The target is an IS110 family transposase from Lactobacillales, possibly a single domain of it.

Target sequence: MSIVFGIDVSSRDSSVCVLQSGATREYKITNDTIGFKTLLIDLKEYAEHPQIILEATGVYSRRITRFLDEYDYDYVLLNPLERVWIL

Starting nanobody, numbered sequentially along the chain: QVQLVETGGGLVQPGGSLRLSCTASGFTVSDRIMTWYRQAPGKQRELVAVIISGGDRTNYTDSVRGRFTISRDNTKNMVYLQMNSLKPEDTAVYYCNVNGKKSWGQGTQVTVSS

Predicted starting complex, target first:
């Protein structure tokens, strides 16, 4: 069963959408250690690493990508200024 | 062991078409986010196309939208990139990737030249 985290990264916060079996749930986190640990708790609910897509400009993604790298999560990074994300 | 092998590159004239293939082993492409990236000489690797697990949702970088199509064949465990209306600026080594992993195959060279 595939679990996908779609994360729309802004300058101060990020919107998280979790897609599982056709159902979605959404929440917001701050782009800091507190918000990223909230995300990590959610990611760790799954026995296999979930799949992660980040939508951000390159500069806004640096904090969250550094955090995900630290915890050994893989992700696909999209630049939304150049792409239309259709979910 | 996860492995991705890119094939189908070549030399083509502007306006031409190519279809790239990515053969996957060690995992099932249907359950994964699969992507194509490209890297031109002296440039950073850039995302070209993505196809999401759990459906056939796709997205593309703006410079290829309407010209390139990512698809997968779950029975052959393969991912494709159909490239139409090729331009000289599409010249690059093309790589397929799974889940955004940092490991890369050899890629396949696409050269668009008159």
């Amino acid at each position: 069963m595939s679990i996908v985290f779609g994360i729309d990264v802004s300058s101060r916060d990020s919107s998280v959408c979790v897609l599982q079996s056709g159902a979605t749930r959404e929440y917001k986190i701050t782009n800091d250690t507190i918000g990223f640990k909230t995300l990590l708790i959610d990611l760790k609910e799954y026995a296999e690493h979930p799949q992660i897509i980040l939508e951000a400009t390159g500069v806004y993604s640096r904090r969250i990508t550094r955090f995900l790298d630290e915890y050994d999560y893989d992700y696909v990074l999209l630049n939304p200024l150049e792409r239309v994300w259709i979910l | 062991q996860v492995q991705l092998v890119e094939t189908g590159g070549g030399l083509v004239q502007p306006g031409g078409s190519l279809r790239l293939s990515c053969t996957a082993s060690g995992f099932t492409v249907s359950d994964r986010i699969m992507t194509w990236y490209r890297q031109a000489p002296g440039k950073q690797r850039e995302l070209v196309a993505v196809i999401i697990s759990g459906g056939d949702r796709t997205n593309y970088t703006d410079s290829v939208r309407g010209r390139f199509t990512i698809s997968r064949d779950n029975t052959k465990n393969m991912v494709y990139l159909q490239m139409n209306s090729l331009k000289p600026e599409d010249t690059a080594v093309y790589y397929c990737n799974v889940n955004g992993k940092k490991s890369w195959g050899q890629g396949t060279q696409v050269t668009v030249s008159s």

All structures and effects described here come from computational prediction of the interface, not from measurement.

## Round 1: positions 50 and 53

We begin in the binder's CDR2, with V to W at position 50 and S to Y at position 53. V50 grazes target L78 and W85, and S53 grazes target S2, V4 and Q51. The pair is predicted to be severely damaging. The model no longer places the nanobody reliably, perhaps because one or both aromatic rings need more room than is available.

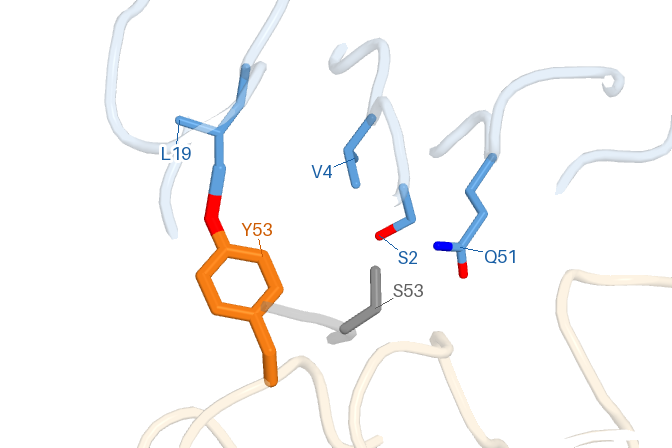
S to Y at position 53 near target S2, V4, L19 and Q51, with the old side chain gray, the new one orange and target residues blue. These views use one predicted model apiece and draw its polar contacts as dashes; the description keeps to bonds found in a majority of the models.

## Round 2: positions 32 and 100

Next come R to Y at position 32 in CDR1 and G to M at position 100 in CDR3. R32 brushes target Q51, while G100 lies lightly against target D74, Y75 and V76. The modelled interface deteriorates sharply, leaving no trustworthy pose. Crowding at the former glycine is one possible cause.

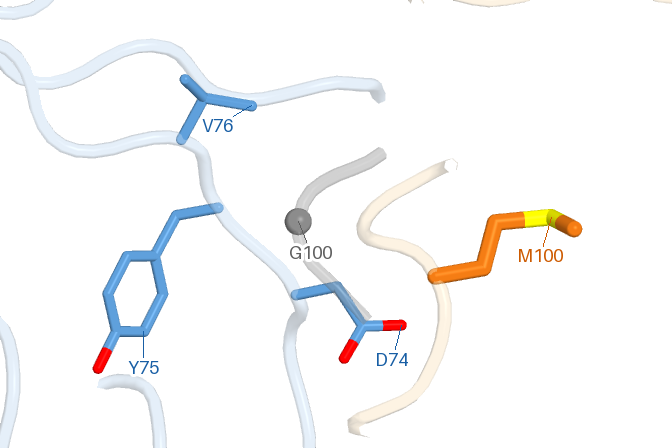
G to M at position 100, overlaid on the parent pose beside target D74, Y75 and V76.

## Round 3: positions 33 and 57

The substitutions are I to H at position 33 in CDR1 and R to V at position 57 in CDR2. I33 rests against target Q51 and I53, with a backbone hydrogen bond to Q51; R57 hydrogen-bonds to the backbone of target I86. Together they are predicted to impair binding greatly. The new contacts are uncertain, but histidine is a polar replacement for isoleucine, and valine's side chain cannot hydrogen-bond.

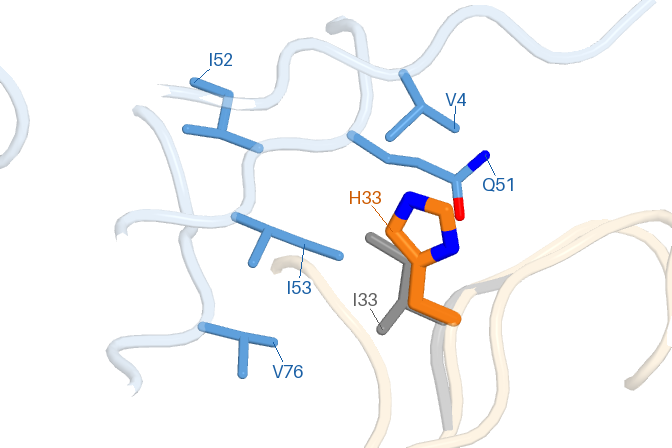
I to H at position 33, overlaid on the parent pose near target Q51, I53 and V76.

## Round 4: positions 31 and 57

Here D to I at position 31 in CDR1 accompanies R to H at position 57. The D31 backbone hydrogen-bonds to target Q51, and R57 reaches the target backbone at I86. This combination is expected to hurt. Without a dependable pose, we can only suspect that histidine lacks arginine's reach.

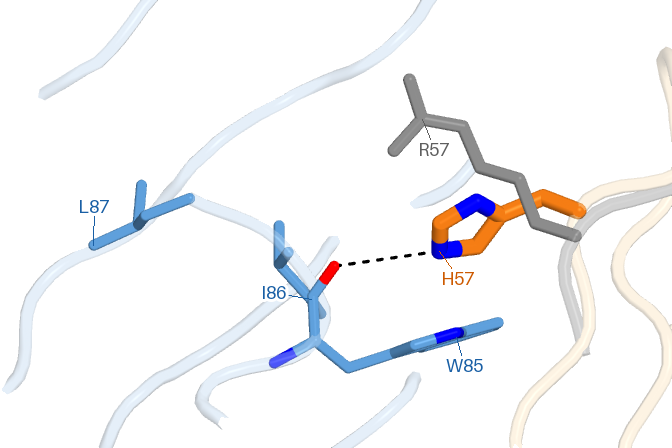
R to H at position 57 beside target W85, I86 and L87.

## Round 5: positions 31 and 99

This round pairs D to E at position 31 with N to R at position 99 in CDR3. Both original residues meet target Q51, D31 through its backbone and N99 by packing. The predicted damage is large, and the nanobody's placement becomes uncertain. The long, charged arginine is the more drastic change and the likelier cause.

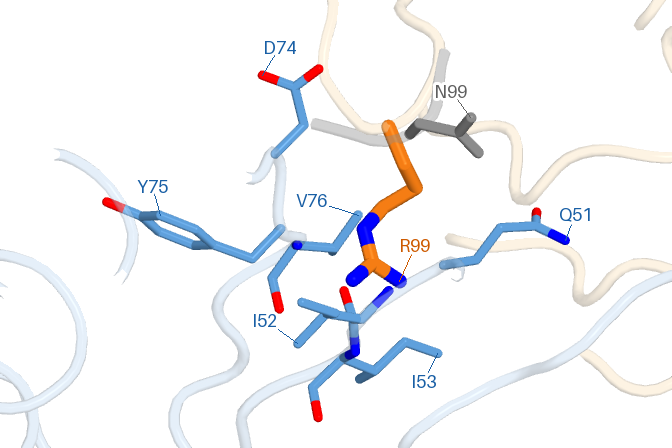
N to R at position 99, overlaid on the parent pose near target Q51, D74 and V76.

## Round 6: positions 35 and 53

Now we have T to I at position 35 in CDR1 and S to M at position 53. T35 sits against target V76; S53 skims target S2, V4 and Q51. The pair is predicted to be tolerated, without gain, so the parent sequence stays.

I35 still meets V76, and M53 settles against S2 and V4. Binder R32 gains a salt bridge to target E48, while binder R57 loses its hydrogen bond. These gains and losses may cancel.

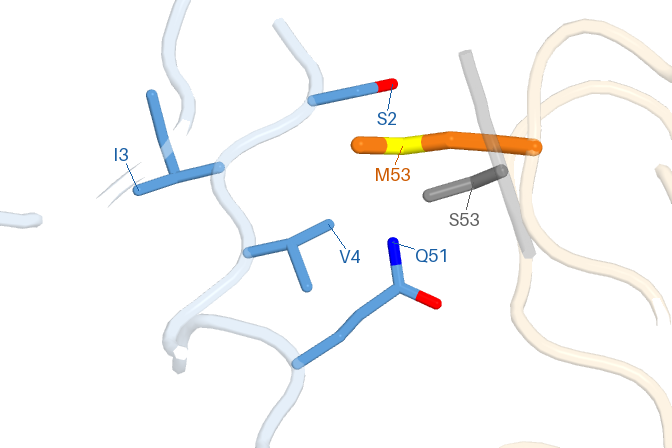
S to M at position 53 beside target S2, V4 and Q51.

## Round 7: positions 31 and 32

CDR1 takes D to G at position 31 and R to G at position 32. D31 bonds to target Q51 through its backbone, and R32 only brushes it. The modelled interface is essentially unchanged in quality, and neither substitution is kept. The glycines preserve both contacts, although binder I33 loses its backbone bond to Q51. The two original side chains apparently contribute little.

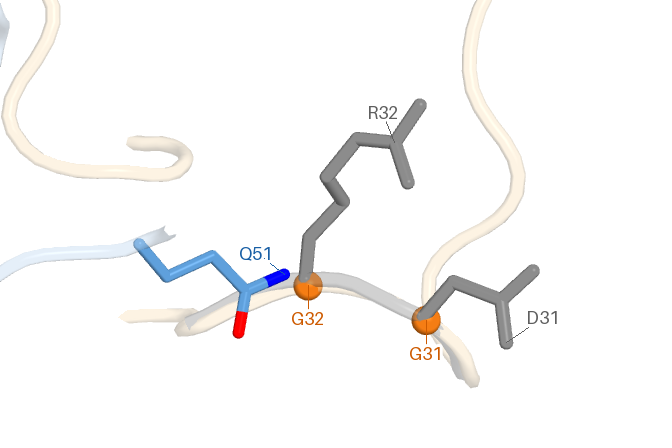
D to G at position 31 and R to G at position 32 beside target Q51.

## Round 8: positions 55 and 101

The changes are G to D at position 55 in CDR2 and K to R at position 101 in CDR3. G55 has no consistent partner, whereas K101 lies against target D74 in a salt bridge. This is expected neither to help nor to hurt, and the parent sequence stands. D55 finds no steady contact and R101 merely grazes D74, suggesting that this salt bridge is dispensable.

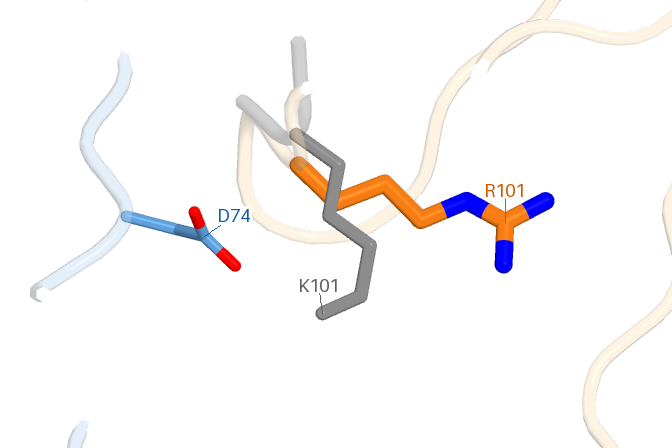
K to R at position 101 beside target D74.

## Round 9: positions 53 and 57

CDR2 receives S to L at position 53 and R to L at position 57. The serine skims target S2, V4 and Q51, and the arginine bonds to the backbone of target I86. The result is predicted to be neutral and is not carried forward.

L53 contacts V4, L57 leans on I86, and binder R65 gains a salt bridge to target E82. These contacts may compensate for the missing hydrogen bond.

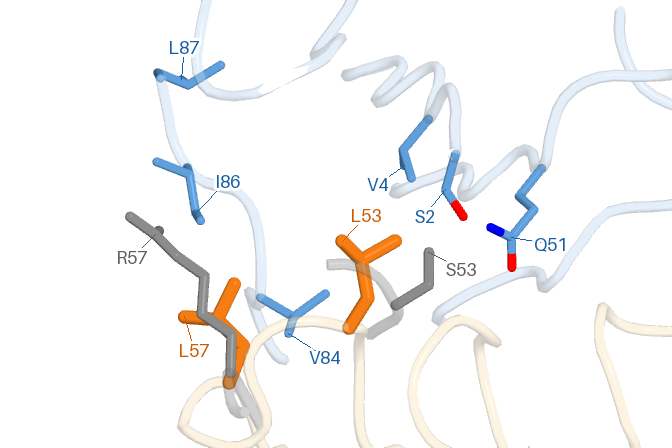
R to L at position 57 and S to L at position 53, with target V4, Q51 and I86.

## Round 10: positions 33 and 100

Here I to L at position 33 joins G to R at position 100. I33 contacts target Q51 and I53, and G100 brushes target D74 through V76. The modelled interface deteriorates.

Locally, R100 looks attractive, forming a salt bridge to target D69 and a hydrogen bond to target Y75, while L33 adds contact with V76. However, binder positions 31 and 33 lose their backbone bonds to Q51, binder N99 leaves Q51, and binder K101 loses its salt bridge. The disruption around Q51 probably outweighs the additions.

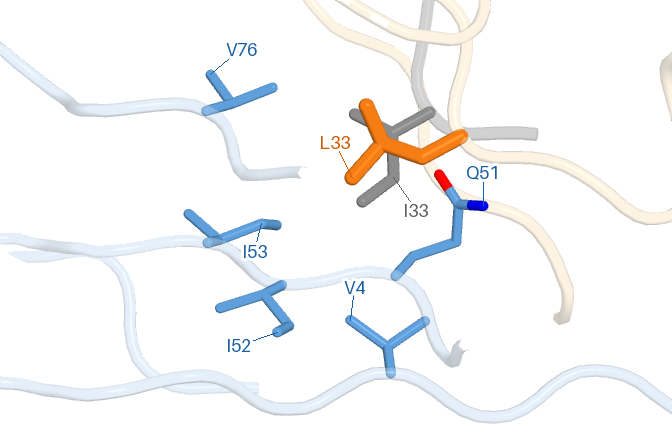
I to L at position 33 among target Q51, I53 and V76.

## Round 11: positions 53 and 54

Two CDR2 neighbours change: S to Q at position 53 and G to V at position 54. S53 has only glancing contact with target S2, V4 and Q51, and G54 has no steady partner. The pair is predicted to improve binding and enters the parent sequence.

Q53 hydrogen-bonds to target Q51, and V54 rests on target L19. An amide now meets an amide and a hydrophobic side chain meets a leucine; either or both could explain the gain.

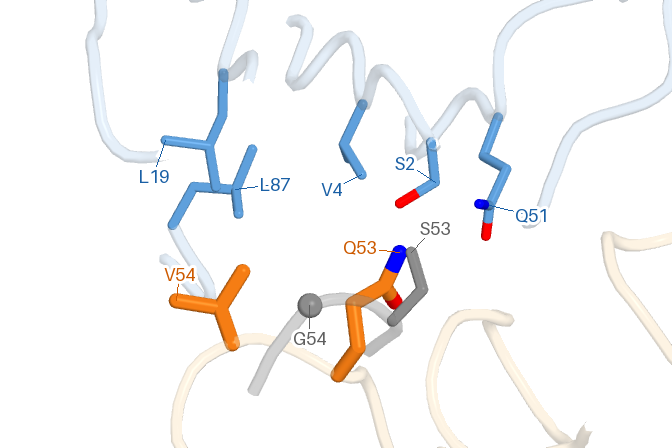
S to Q at position 53 and G to V at position 54, with target V4, L19 and Q51.

## Round 12: positions 52 and 57

Staying in CDR2, we have I to V at position 52 and R to E at position 57. In this parent sequence, both residues lie against target I86, and R57 also bonds to its backbone. The substitutions are predicted to be damaging. V52 keeps its contact, but E57 scarcely reaches I86. A carboxylate cannot donate a hydrogen bond to a backbone carbonyl as arginine can, which may explain the loss.

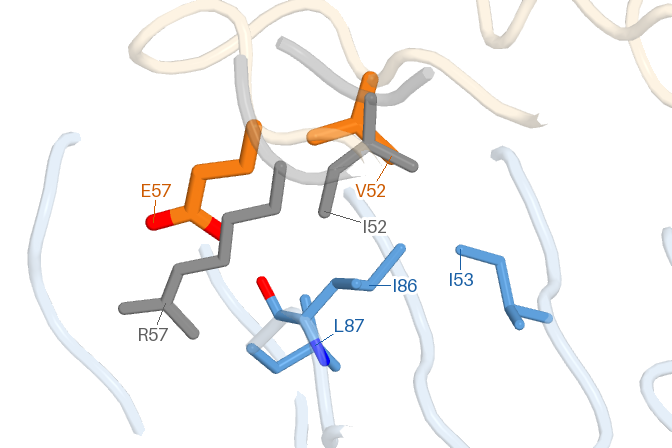
I to V at position 52 and R to E at position 57, with target I53, I86 and L87.

## Round 13: positions 59 and 101

This round combines N to D at position 59 in CDR2 with K to R at position 101. N59 grazes target L78, E82, R83 and V84, while K101 forms a salt bridge with target D74. The modelled interface improves, and both substitutions are kept.

D59 only brushes target L78 and I86, and R101 only brushes D74, so the contacts do not explain the gain. R101 was part of a neutral pair in round 8, which hints at D59 without isolating it.

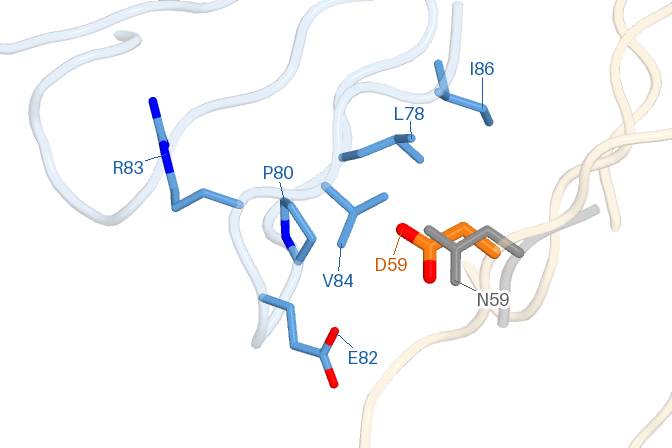
N to D at position 59 near target L78, E82, R83, V84 and I86.

## Round 14: positions 52 and 100

Next are I to G at position 52 and G to D at position 100. I52 presses against target I86, and G100 skims target D74, Y75 and V76. These changes are expected to hurt badly.

G52 retains little contact with I86, and D100 puts a negative charge close to D74. Binder R57 loses its hydrogen bond, and the backbone bond of binder D31 switches from target Q51 to S2. Lost packing and charge repulsion plausibly both contribute.

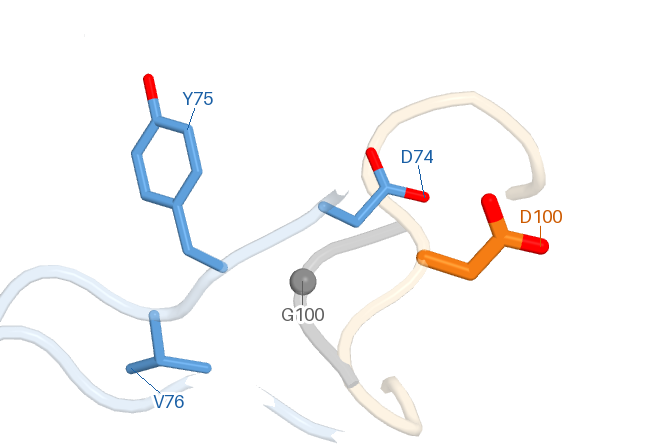
G to D at position 100 beside target D74, Y75 and V76.

## Round 15: positions 33 and 101

The substitutions are I to A at position 33 and R to F at position 101. I33 covers target Q51 and I53, while R101 hardly engages target D74. Predicted binding is greatly impaired.

A33 keeps the backbone bond to Q51 but loses the packing, and F101 meets target H49. The nanobody shifts, and its R57 lets go of target I86. Isoleucine's bulk may help hold the pose, though the phenylalanine could also draw it away.

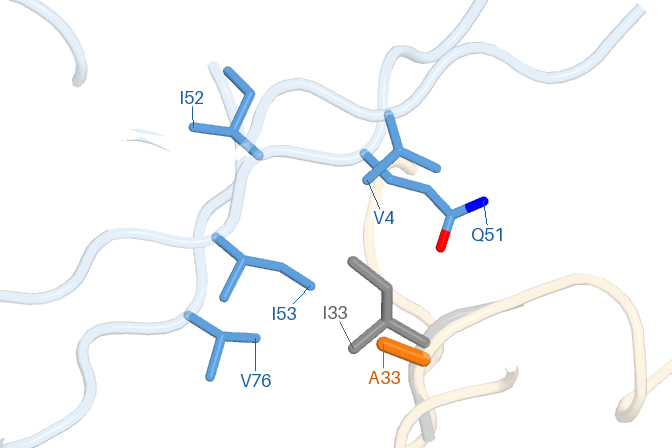
I to A at position 33 near target Q51, I53 and V76.

## Round 16: positions 33 and 50

Now I to M at position 33 comes with V to Y at position 50. I33 sits on target Q51 and I53, and V50 here rests against target L78. The pair is predicted to be highly damaging, and no reliable pose emerges. As in round 1, an aromatic at position 50 may be too large, although replacing I33 could matter as much.

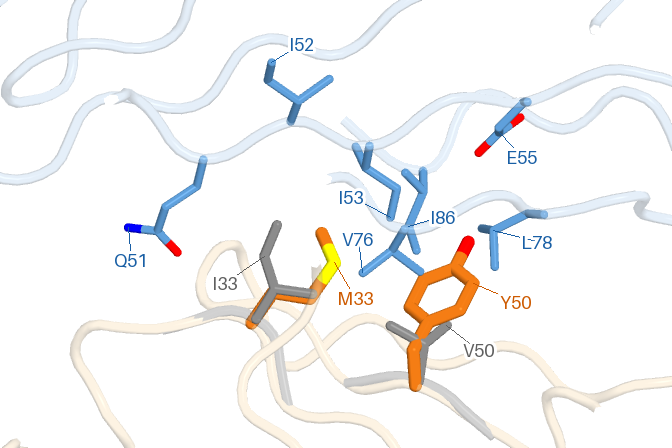
I to M at position 33 and V to Y at position 50, overlaid on the parent pose near target Q51, I53 and L78.

## Round 17: positions 59 and 99

Here we have D to Y at position 59 and N to D at position 99. D59 lightly touches target L78 and I86, and N99 lies against target Q51. The combination is predicted to be advantageous and becomes the parent sequence.

Y59 spreads across target L78, P80 and V84, a hydrophobic patch well suited to an aromatic ring. D99 stays against Q51, while binder I33 loses its backbone bond. The tyrosine is the more evident explanation, but its effect is not isolated.

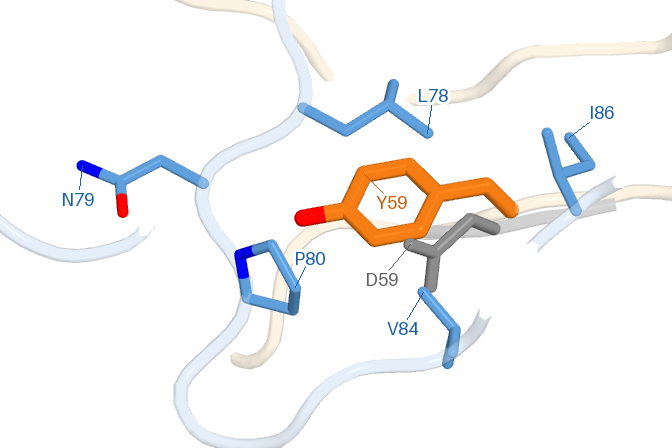
D to Y at position 59 with target L78, P80, V84 and I86.

## Round 18: positions 35 and 59

This round makes T to L at position 35 and Y to V at position 59. T35 contacts target V76, and Y59 covers target L78, P80 and V84. The pair is predicted to impair binding. L35 still meets V76, but V59 leaves the patch for target I86, and binder framework residue D62 loses contact with target L81. Valine seems too small to stand in for the ring.

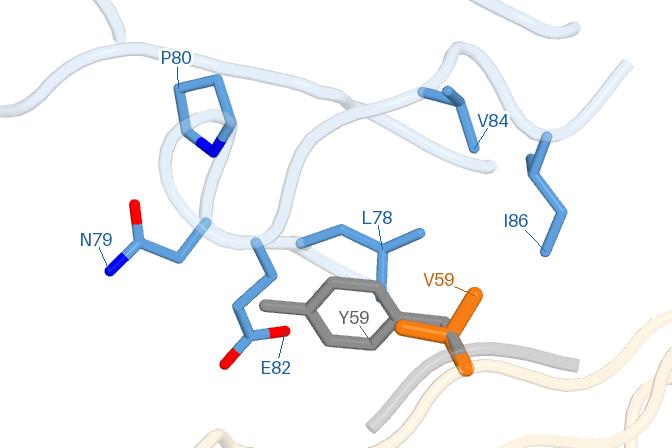
Y to V at position 59 with target L78, P80, V84 and I86.

## Round 19: positions 57 and 99

The changes are R to A at position 57 and D to T at position 99. R57 lies along target I86 and bonds to the backbone of I86 and L87; D99 rests on target Q51. The modelled interface deteriorates severely.

A57 has no stable contact. T99 hydrogen-bonds to Q51 and binder I33 regains its backbone bond there, but binder Q53 loses its own bond. Binder I52 and Y59 also part from target I86 and P80, respectively. Removing the long arginine probably loosens this whole side of CDR2.

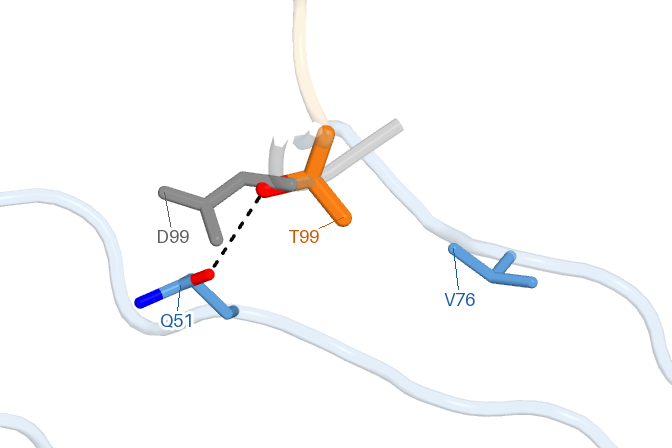
D to T at position 99 beside target Q51 and V76.

## The resulting design

The best design comes from round 17 and is predicted to bind far better than the start. It carries Q53 and V54 from round 11, R101 from round 13, and Y59 and D99 from round 17.

Final sequence: QVQLVETGGGLVQPGGSLRLSCTASGFTVSDRIMTWYRQAPGKQRELVAVIIQVGDRTYYTDSVRGRFTISRDNTKNMVYLQMNSLKPEDTAVYYCNVDGRKSWGQGTQVTVSS

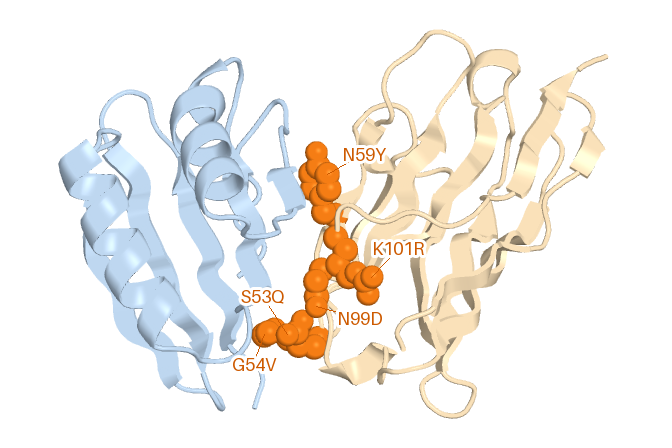
The final complex, with the target pale blue, the binder pale orange and side chains that differ from the start as orange spheres.

Because substitutions come in pairs, preferences at single positions remain inferences. Around the target strand bearing Q51 and I53, the predictions favor isoleucine at binder position 33, a hydrogen-bonding glutamine at 53 and a compact aspartate or asparagine at 99. Position 31 contributes through its backbone. Nearby, binder V54 suits target L19, binder T35 meets target V76, and binder K102 supplies a positive charge for target D74.

Along target L78 to L87, they favor hydrophobic coverage by binder L47, I52 and an aromatic ring at 59, with binder D62 against target L81. Position 57 appears to need a long side chain: arginine both packs and bonds to the target backbone, while leucine is tolerated in one pairing.

The predictions argue against replacing I33, putting large aromatics at binder position 50, shrinking residue 52, or making 57 short or acidic. They also favor keeping glycine at 100, since every variant with a side chain there fares worse, even when it adds contacts.